# An antibody Fv against a bacterial cytochrome c

The starting design is an antibody Fv that sits across a largely helical face of a cytochrome c from Pseudomonadota.

Target sequence: MGLRLVMQELGRDMQAVAGAISKEDWAMVAKLAPEIGRHAQPPAMEKMRIIKWVGKDAGQFRALDARVGQAADDMAAAASRGDGAETIRAFADVQQACLACHTQFRKPFVKHFYQRP

Starting design: VH: EVQLQESGPSLVKPSQTLSLTCSVTGDSNIYPVDSWIRKFPGNKLEYMGYIDNDDYTGYHPSLKSRISITRDTSKNQYYLQLNSVTTEDTATYYCARYNLAYWGQGTSVTVSS VL: DIVLTQSPATLSVTPGDSVSLSCRASQSIYDGLHWYQQKSHESPRLLIKYTNSLFSGIPSRFSGSGSGTDFTLSINSVETEDFGMYFCQQAYNELYTFGGGTKLEIK

Here is the predicted structure of the unmutated complex.
Amino acid sequence: MGLRLVMQELGRDMQAVAGAISKEDWAMVAKLAPEIGRHAQPPAMEKMRIIKWVGKDAGQFRALDARVGQAADDMAAAASRGDGAETIRAFADVQQACLACHTQFRKPFVKHFYQRP
Amino acid sequence: EVQLQESGPSLVKPSQTLSLTCSVTGDSNIYPVDSWIRKFPGNKLEYMGYIDNDDYTGYHPSLKSRISITRDTSKNQYYLQLNSVTTEDTATYYCARYNLAYWGQGTSVTVSS
Amino acid sequence: DIVLTQSPATLSVTPGDSVSLSCRASQSIYDGLHWYQQKSHESPRLLIKYTNSLFSGIPSRFSGSGSGTDFTLSINSVETEDFGMYFCQQAYNELYTFGGGTKLEIK
Repeated sequence: MGLRLVMQELGRDMQAVAGAISKEDWAMVAKLAPEIGRHAQPPAMEKMRIIKWVGKDAGQFRALDARVGQAADDMAAAASRGDGAETIRAFADVQQACLACHTQFRKPFVKHFYQRP
Repeated sequence: EVQLQESGPSLVKPSQTLSLTCSVTGDSNIYPVDSWIRKFPGNKLEYMGYIDNDDYTGYHPSLKSRISITRDTSKNQYYLQLNSVTTEDTATYYCARYNLAYWGQGTSVTVSS
Repeated sequence: DIVLTQSPATLSVTPGDSVSLSCRASQSIYDGLHWYQQKSHESPRLLIKYTNSLFSGIPSRFSGSGSGTDFTLSINSVETEDFGMYFCQQAYNELYTFGGGTKLEIK
């Protein structure tokens, strides 16, 4: 699965979560949150390509990858409890984790591998 | 809600292998990062390493030749193995899950002849 | 290695005082700093994640600020249960490191 398709799937999932939150449908959020974690983290093959590209900065990339996974798990847990306030906080954490990863590595990676001068 | 519990020996002789188990209850996480941390006499904390949901490991460079972290997802457990211990490995050992948000109670390990 | 330097080493205050604890990183870690409290004979307790995100169940008198290399934990109106050790920890690199701690003690 290419990185562009992962980005498209993530966008659809984030829209679905936002909709479910607006309806106070915490069961739907709990169902969607694991899918966001899966889509927000690159597939194993793409992760290996990114790690190879970043070289000495692989430890920073792995920390960002872990941040995304934890934020998704937090959202699933809060939604499963029906805790709307904590679900909203965890959704913001997902967005912050994605932004940090995109800003520090994904955007430069896409530019480096898929956008030529 | 997530609970972690360390278990293992409190006394290990020099040159032996320290083996600890962390048992996790309370929820099934999809993206765990399962860590071991130790606190030396004098309150210095050292992050020893981790294992993630893809079985990738990262180890503190000073421990890399003698540390192993493994897991058994069917038991919701993960393990620390530290080979060739010395008295300098005397510490309180903690397991912690995921950004160090959830910690076990800690287990005191003394390395002494 | 990312070195975290905490200051002061000890801070003596009276309950009701407001305090700030400092953590300085040897390189930029962006927002990747957590704060922990540890009381005698207890495990560390996460207070603040990623600079300023208050962890669930932590009183709102705790707050965090900073970015890059300079970070601050603030406690507004210290309560008696707040005395103990405070550690910062970087989460910018997967091989986390901790500061040496600040002891908050009663004056």

Numbering runs sequentially along each chain, without an antibody scheme. Binder residues are marked VH or VL, and unmarked residues belong to the target. All structures and binding outcomes here are computer predictions, not measurements.

CDR-H1 lies over Pro34, Arg38 and Asp73, CDR-H2 reaches Lys47, Met48 and Arg62, and CDR-H3 meets Gln70. The light chain covers Gly59, Gln60 and Arg67, with salt bridges from VL Asp31 to Arg67 and from VL Lys49 to Asp74 and Asp93. Each design is built on, and compared with, the best so far, called the reference.

## The heavy chain loops and their light chain partners

What happens if VH P32K and VL Y92R bring in two positive charges? VH Pro32 only grazes Asp73, while VL Tyr92 rests on Gln60. Computed binding goes down sharply, and no reliable pose emerges. The proline may hold CDR-H1 in shape, though the two substitutions cannot be judged separately.

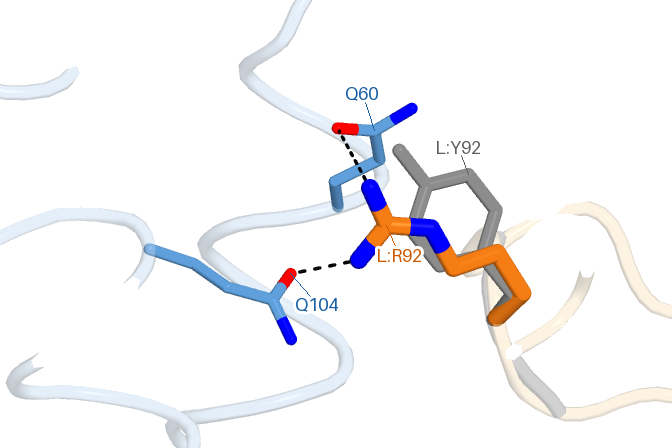
VL Y92R beside target Gln60 and Gln104, with the old side chain gray, the new one orange and target residues blue, as in all close-ups. Each close-up shows one of several predicted models, with close polar atoms joined by dashes; some don't hold up in repeat predictions, and the text doesn't count them.

How about VH I30Y, Y50M and Y56L together? VH Ile30 contacts Pro34 and bonds to Asp73 through its backbone, VH Tyr50 brushes Arg62, and VH Tyr56 lies against Met48 and Arg62. The set is predicted to be beneficial and becomes the reference. VH Tyr30 keeps the old contacts, VH Met50 settles against Arg62, and VH Leu56 meets Lys47 and Met48 while its backbone bonds to Arg62. Slimmer hydrophobic side chains may fit better along the hydrocarbon stems of lysine and arginine, even though VL Lys49 loses its bridge to Asp93.

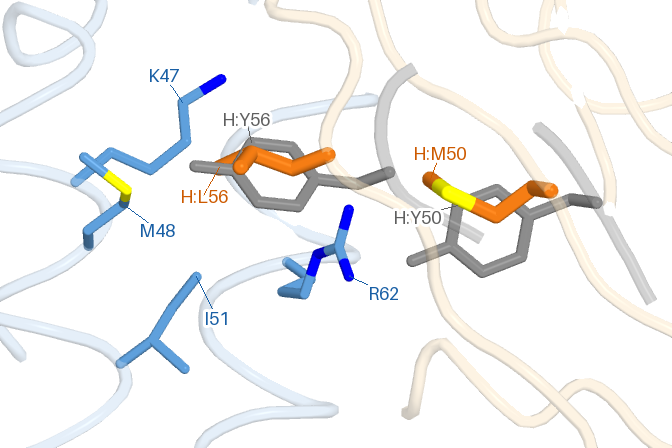
VH Y56L and Y50M with target Lys47, Met48, Ile51 and Arg62.

What do VH D54T and VL Y50K do? VH Asp54 touches Ala44 and pairs with Lys47, and VL Tyr50 leans on Arg67. Predicted affinity is much lower. The Fv adopts a different pose, with VH Thr54 on Phe113 and VL Lys50 paired with Glu9. Removing an acid and adding a base, both beside positive target residues, plausibly disfavors the original site.

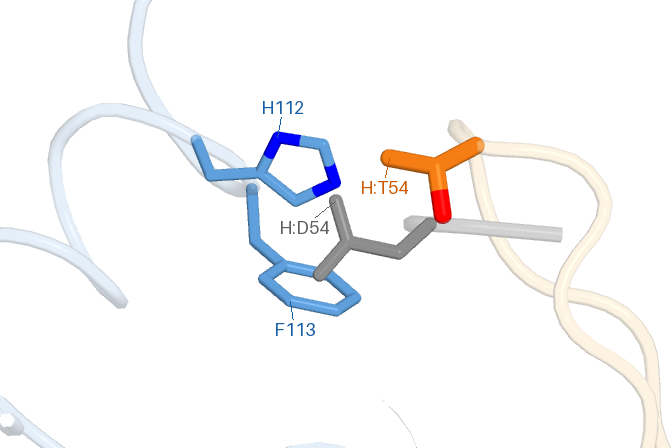
VH D54T near target His112 and Phe113, with the old binder laid onto the new pose.

## The surface around target Arg38 and Arg67

What follows from VH Y31P with VL Y50S and N93R? VH Tyr31 spreads over Gly37, Arg38, Gln41, Gly69, Ala72 and Asp73 and hydrogen bonds to the backbone of Pro34 and Arg38. VL Tyr50 covers Arg67, and VL Asn93 touches Gly59. The combination is predicted to be strongly deleterious, leaving no trustworthy pose. Losing two interface rings at once is a likely cause, and proline also lacks a backbone NH to donate.

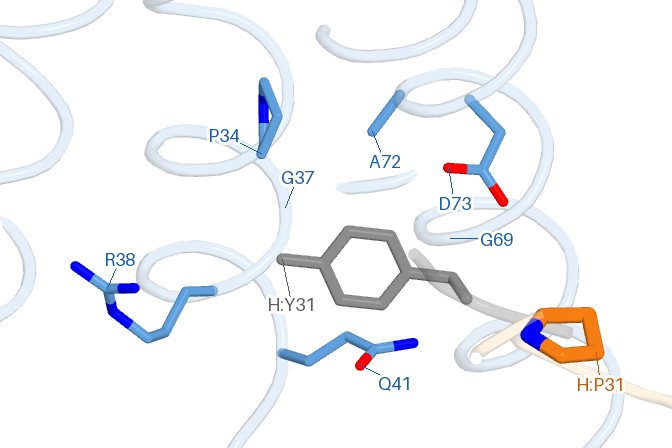
VH Y31P laid onto the earlier pose, among target Pro34, Gly37, Arg38, Gln41, Gly69, Ala72 and Asp73.

And if only the light chain changes, through VL K49P and Y50Q? These neighbors supply the salt bridge to Asp74 and the ring against Arg67. Computed binding falls steeply, and the Fv cannot be placed with confidence. Both interactions are presumably forfeited, and a framework proline may distort the start of CDR-L2.

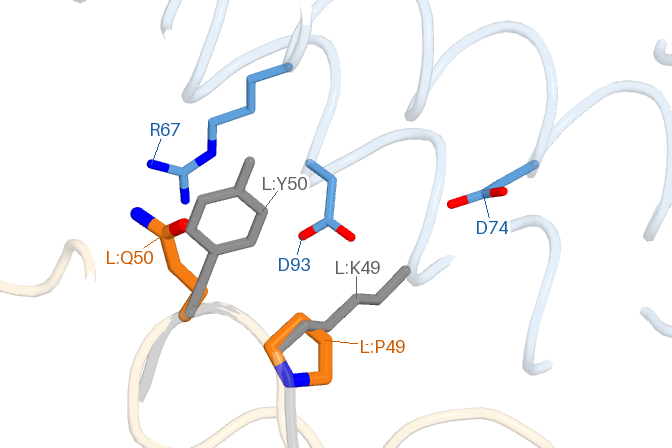
VL Y50Q and K49P laid onto the earlier pose, near target Arg67, Asp74 and Asp93.

How does phenylalanine fare, in VH L56F and VL Y50F? VH Leu56 sits against Lys47 and Met48, and VL Tyr50 against Arg67. Predicted affinity is far lower, with no dependable pose. The VL hydroxyl may matter, or the VH ring may fit poorly. Simple crowding is an incomplete explanation, since the starting design holds tyrosine at VH 56.

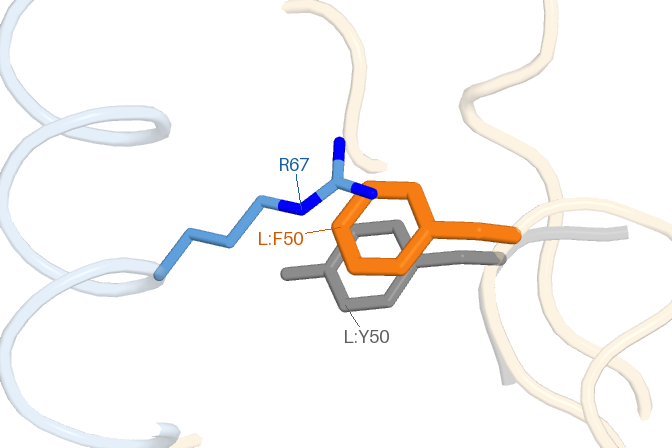
VL Y50F laid onto the earlier pose, beside target Arg67.

## The rim of the interface

What about two arginines, VL S53R and Y92R? VL Ser53 scarcely reaches Arg89, while VL Tyr92 now both contacts and hydrogen bonds to Gln60. Computed binding goes up, and this design is the new reference. VL Arg53 forms a salt bridge with Asp93, VL Arg92 makes only glancing contacts, and VH Asp54 gains a bridge to Arg38. The long reach to Asp93 is a plausible source of the gain. Since VL Y92R is tolerated here, suspicion for the first design shifts toward VH P32K.

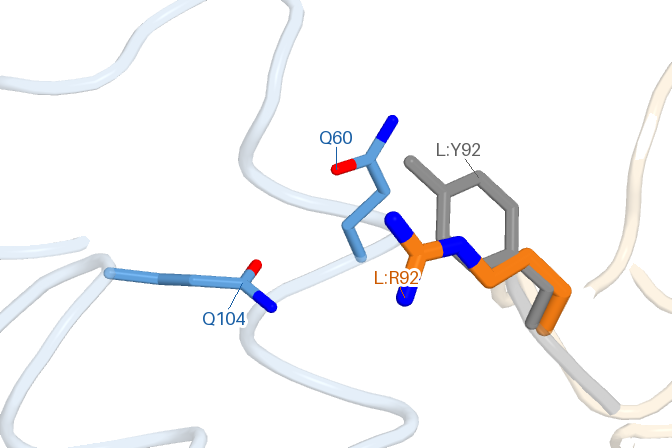
VL Y92R with target Gln60 and Gln104.

What if two acids become tyrosines, in VH D54Y and VL E94Y? VH Asp54 bridges Arg38 and Lys47, and VL Glu94 lies against Arg62 with a backbone bond to Gly59. The pair is predicted to be deleterious. VH Tyr54 bonds to the Pro42 backbone and touches Pro43, Ala44 and Lys47, while VL Tyr94 adds Ala63. However, the salt bridges go, and CDR-H1 loses hydrogen bonds to Asp73 and Pro34, suggesting that the added bulk unsettles the fit.

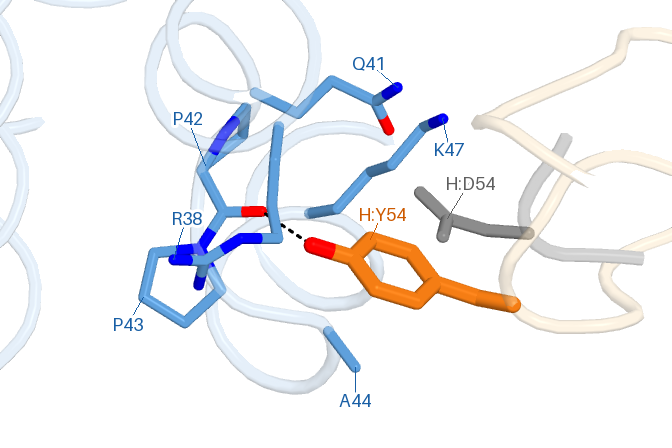
VH D54Y with target Arg38, Gln41, Pro42, Pro43, Ala44 and Lys47.

## The center of the interface

Where do VH Y98L, VL Y50P and VL Y96F lead? VH Tyr98 rests on Asp73 and bonds to Gln70 through its backbone, VL Tyr50 covers Arg67, and VL Tyr96 touches Ala63. Computed binding drops a long way. VH Leu98 hardly reaches the target, and neither new VL residue keeps a stable contact. The tyrosines probably fill space that their replacements leave open.

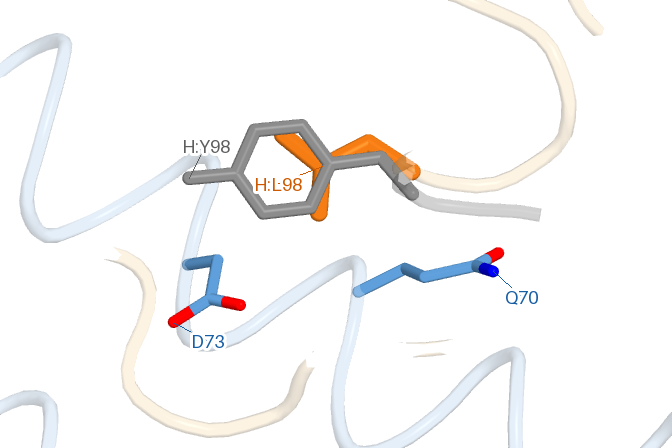
VH Y98L beside target Gln70 and Asp73.

What do the same tyrosines, facing Asp73, Arg67 and Ala63, yield with VH Y98V, VL Y50R and VL Y96M? Predicted affinity is again much lower, this time without a credible pose. All three rings are gone, and an arginine placed next to Arg67 may add repulsion.

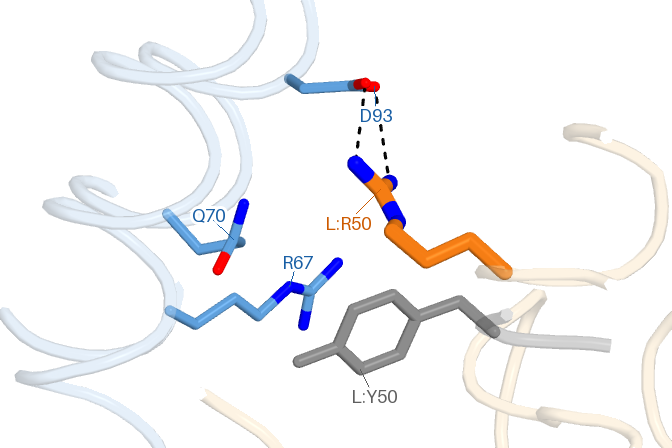
VL Y50R with target Arg67, Gln70 and Asp93.

How do VH V33I and D52T play out? VH Val33 sits on Ala66, while VH Asp52 pairs with Lys47 but also lies near the like-charged Asp65. The change is predicted to be highly deleterious, and the pose is uncertain. The salt bridge may be worth more than the repulsion costs, or isoleucine may be too large against Ala66.

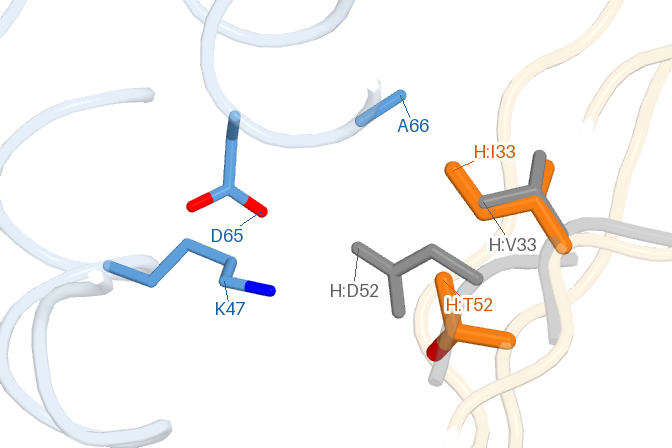
VH D52T and V33I laid onto the earlier pose, near target Lys47, Asp65 and Ala66.

## CDR-H1 and its neighbors

What is the effect of VH Y31F with D54S? The tyrosine combines broad packing with bonds to the target backbone, and the aspartate bridges Arg38 and Lys47. The result is predicted to be neutral, so the reference stands. VH Phe31 loses those side-chain hydrogen bonds but keeps most of the packing, and VH Ser54 and Asn53 both bond to Lys47. The ring seems to matter more than its hydroxyl, and a small polar residue can apparently stand in for the acid.

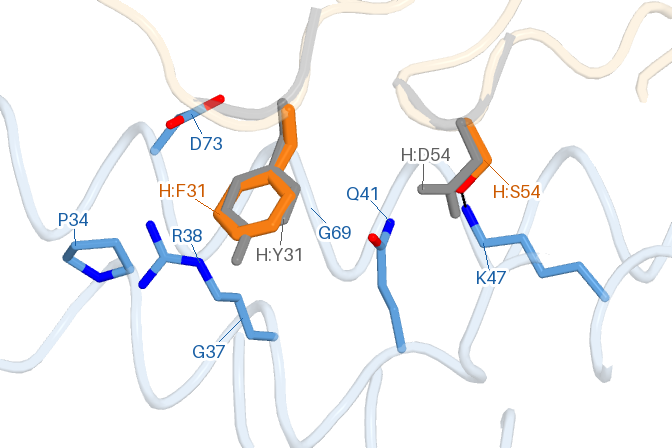
VH Y31F and D54S with target Pro34, Gly37, Arg38, Gln41, Lys47, Gly69 and Asp73.

What about VH Y31A with T57H? VH Tyr31 spans the patch around Gly37 and Gly69, whereas VH Thr57 only skims Arg62. Computed binding goes far down, with no convincing pose. Glycines leave room for a flat ring that alanine cannot fill, a likely explanation, although the histidine may contribute.

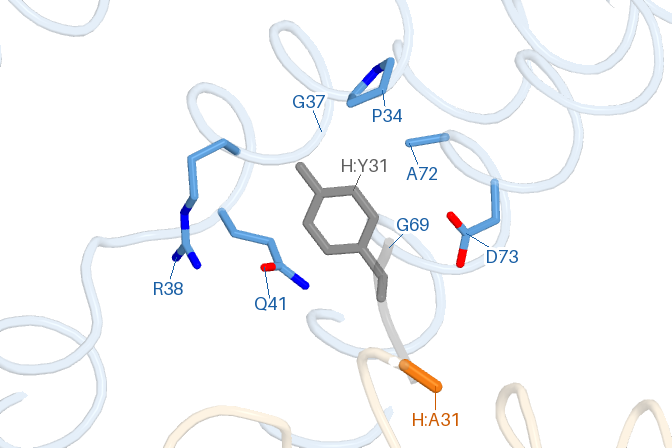
VH Y31A laid onto the earlier pose, among target Pro34, Gly37, Arg38, Gln41, Gly69, Ala72 and Asp73.

What comes of VH Y30F, VH D52E and VL Y96F? The old side chains contact Pro34, Lys47 and Ala63, respectively. Predicted affinity is far lower, and no pose is well supported. The contacts do not explain so large a loss from such conservative substitutions, though a longer acid might sit badly between Lys47 and Asp65.

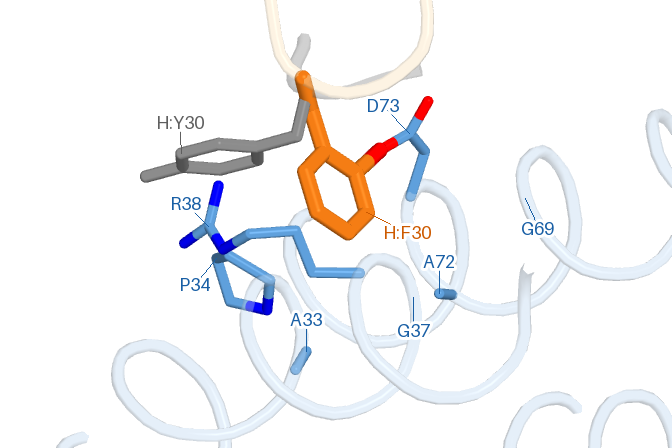
VH Y30F with target Ala33, Pro34, Gly37, Arg38, Gly69, Ala72 and Asp73.

## CDR-L3 and the surrounding loops

What happens when three asparagines grow, through VH N53Y, VH N99Q and VL N93F? VH Asn53 bonds to Gln41, VH Asn99 is just within reach of Ala66, and VL Asn93 touches Gly59. The trio is predicted to be strongly deleterious. The new residues rest on Gln41, Ala66 and Gln60, respectively, but VH Tyr31 loses Gln41, VH Met50 loses Arg62, and VH Asp54 loses its bridge to Arg38. Larger side chains may gain local contact at their neighbors' expense.

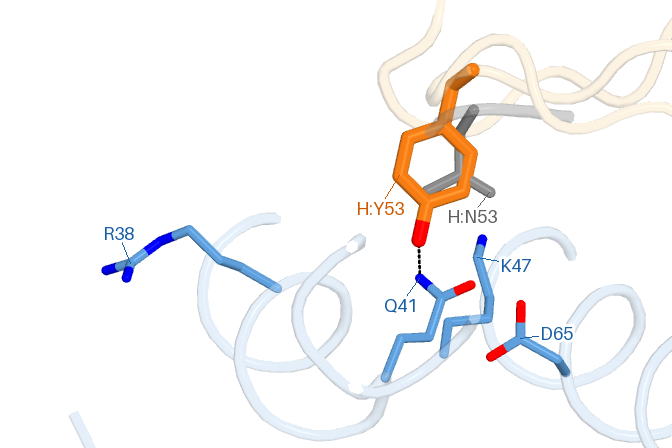
VH N53Y with target Arg38, Gln41, Lys47 and Asp65.

How do VL Y30N and E94L compare? VL Tyr30 has no lasting contact in the reference, while VL Glu94 lies against Gly59 and Arg62 without forming a salt bridge. Predicted affinity is higher, and both substitutions are kept. VL Asn30 stays clear of the target, while VL Leu94 retains the backbone bond to Gly59 and nestles against Arg62 and Ala63. VH Thr57 gains a backbone bond to Arg62, and VH Tyr31 adds packing against Pro34. Leucine probably suits this patch better than an unpaired acid, though its effect is not isolated.

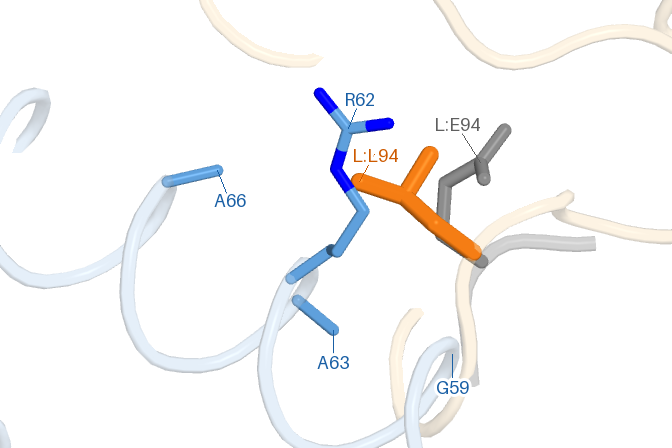
VL E94L with target Gly59, Arg62, Ala63 and Ala66.

## What this target wants

That last design is the best overall, carrying VH I30Y, Y50M and Y56L with VL Y30N, S53R, Y92R and E94L. Its interface is modelled with confidence, and its predicted affinity is far higher than at the start.

Final design: VH: EVQLQESGPSLVKPSQTLSLTCSVTGDSNYYPVDSWIRKFPGNKLEYMGMIDNDDLTGYHPSLKSRISITRDTSKNQYYLQLNSVTTEDTATYYCARYNLAYWGQGTSVTVSS VL: DIVLTQSPATLSVTPGDSVSLSCRASQSINDGLHWYQQKSHESPRLLIKYTNRLFSGIPSRFSGSGSGTDFTLSINSVETEDFGMYFCQQARNLLYTFGGGTKLEIK

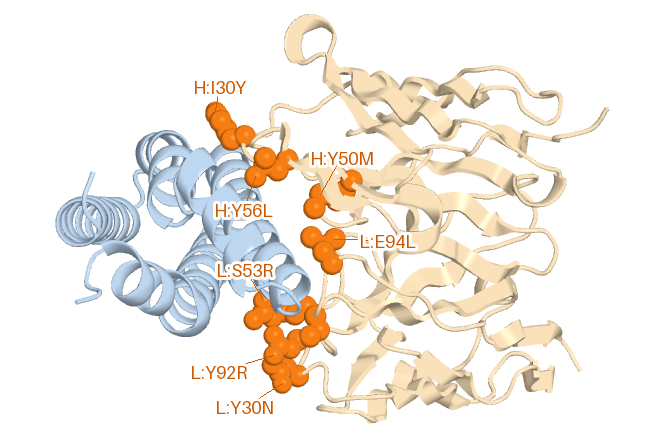
The whole final complex, with the target pale blue, the binder pale orange and side chains that differ from the start as orange spheres.

The predictions favor an aromatic ring at VH 31, over Gly37 and Gly69, and retained tyrosines at VH 98 by Asp73 and VL 50 against Arg67. Every design replacing VL Tyr50 has much lower computed binding, though each also changes something else. Around Met48, Arg62 and Ala63, they favor aliphatic side chains: methionine at VH 50 and leucine at VH 56 and VL 94.

The favored charges complement the target locally, with VH Asp52 facing Lys47 and Arg62, VL Asp31 facing Arg67, VL Lys49 facing Asp74, and VL Arg53 reaching Asp93. VH 54 appears to suit aspartate or serine. Because substitutions come in groups, the cautions are inferences: avoid stripping the interface rings, adding or removing prolines in the contact loops, placing positive charge against Arg67, and adding bulk at VH 53, VH 54 or VL 93.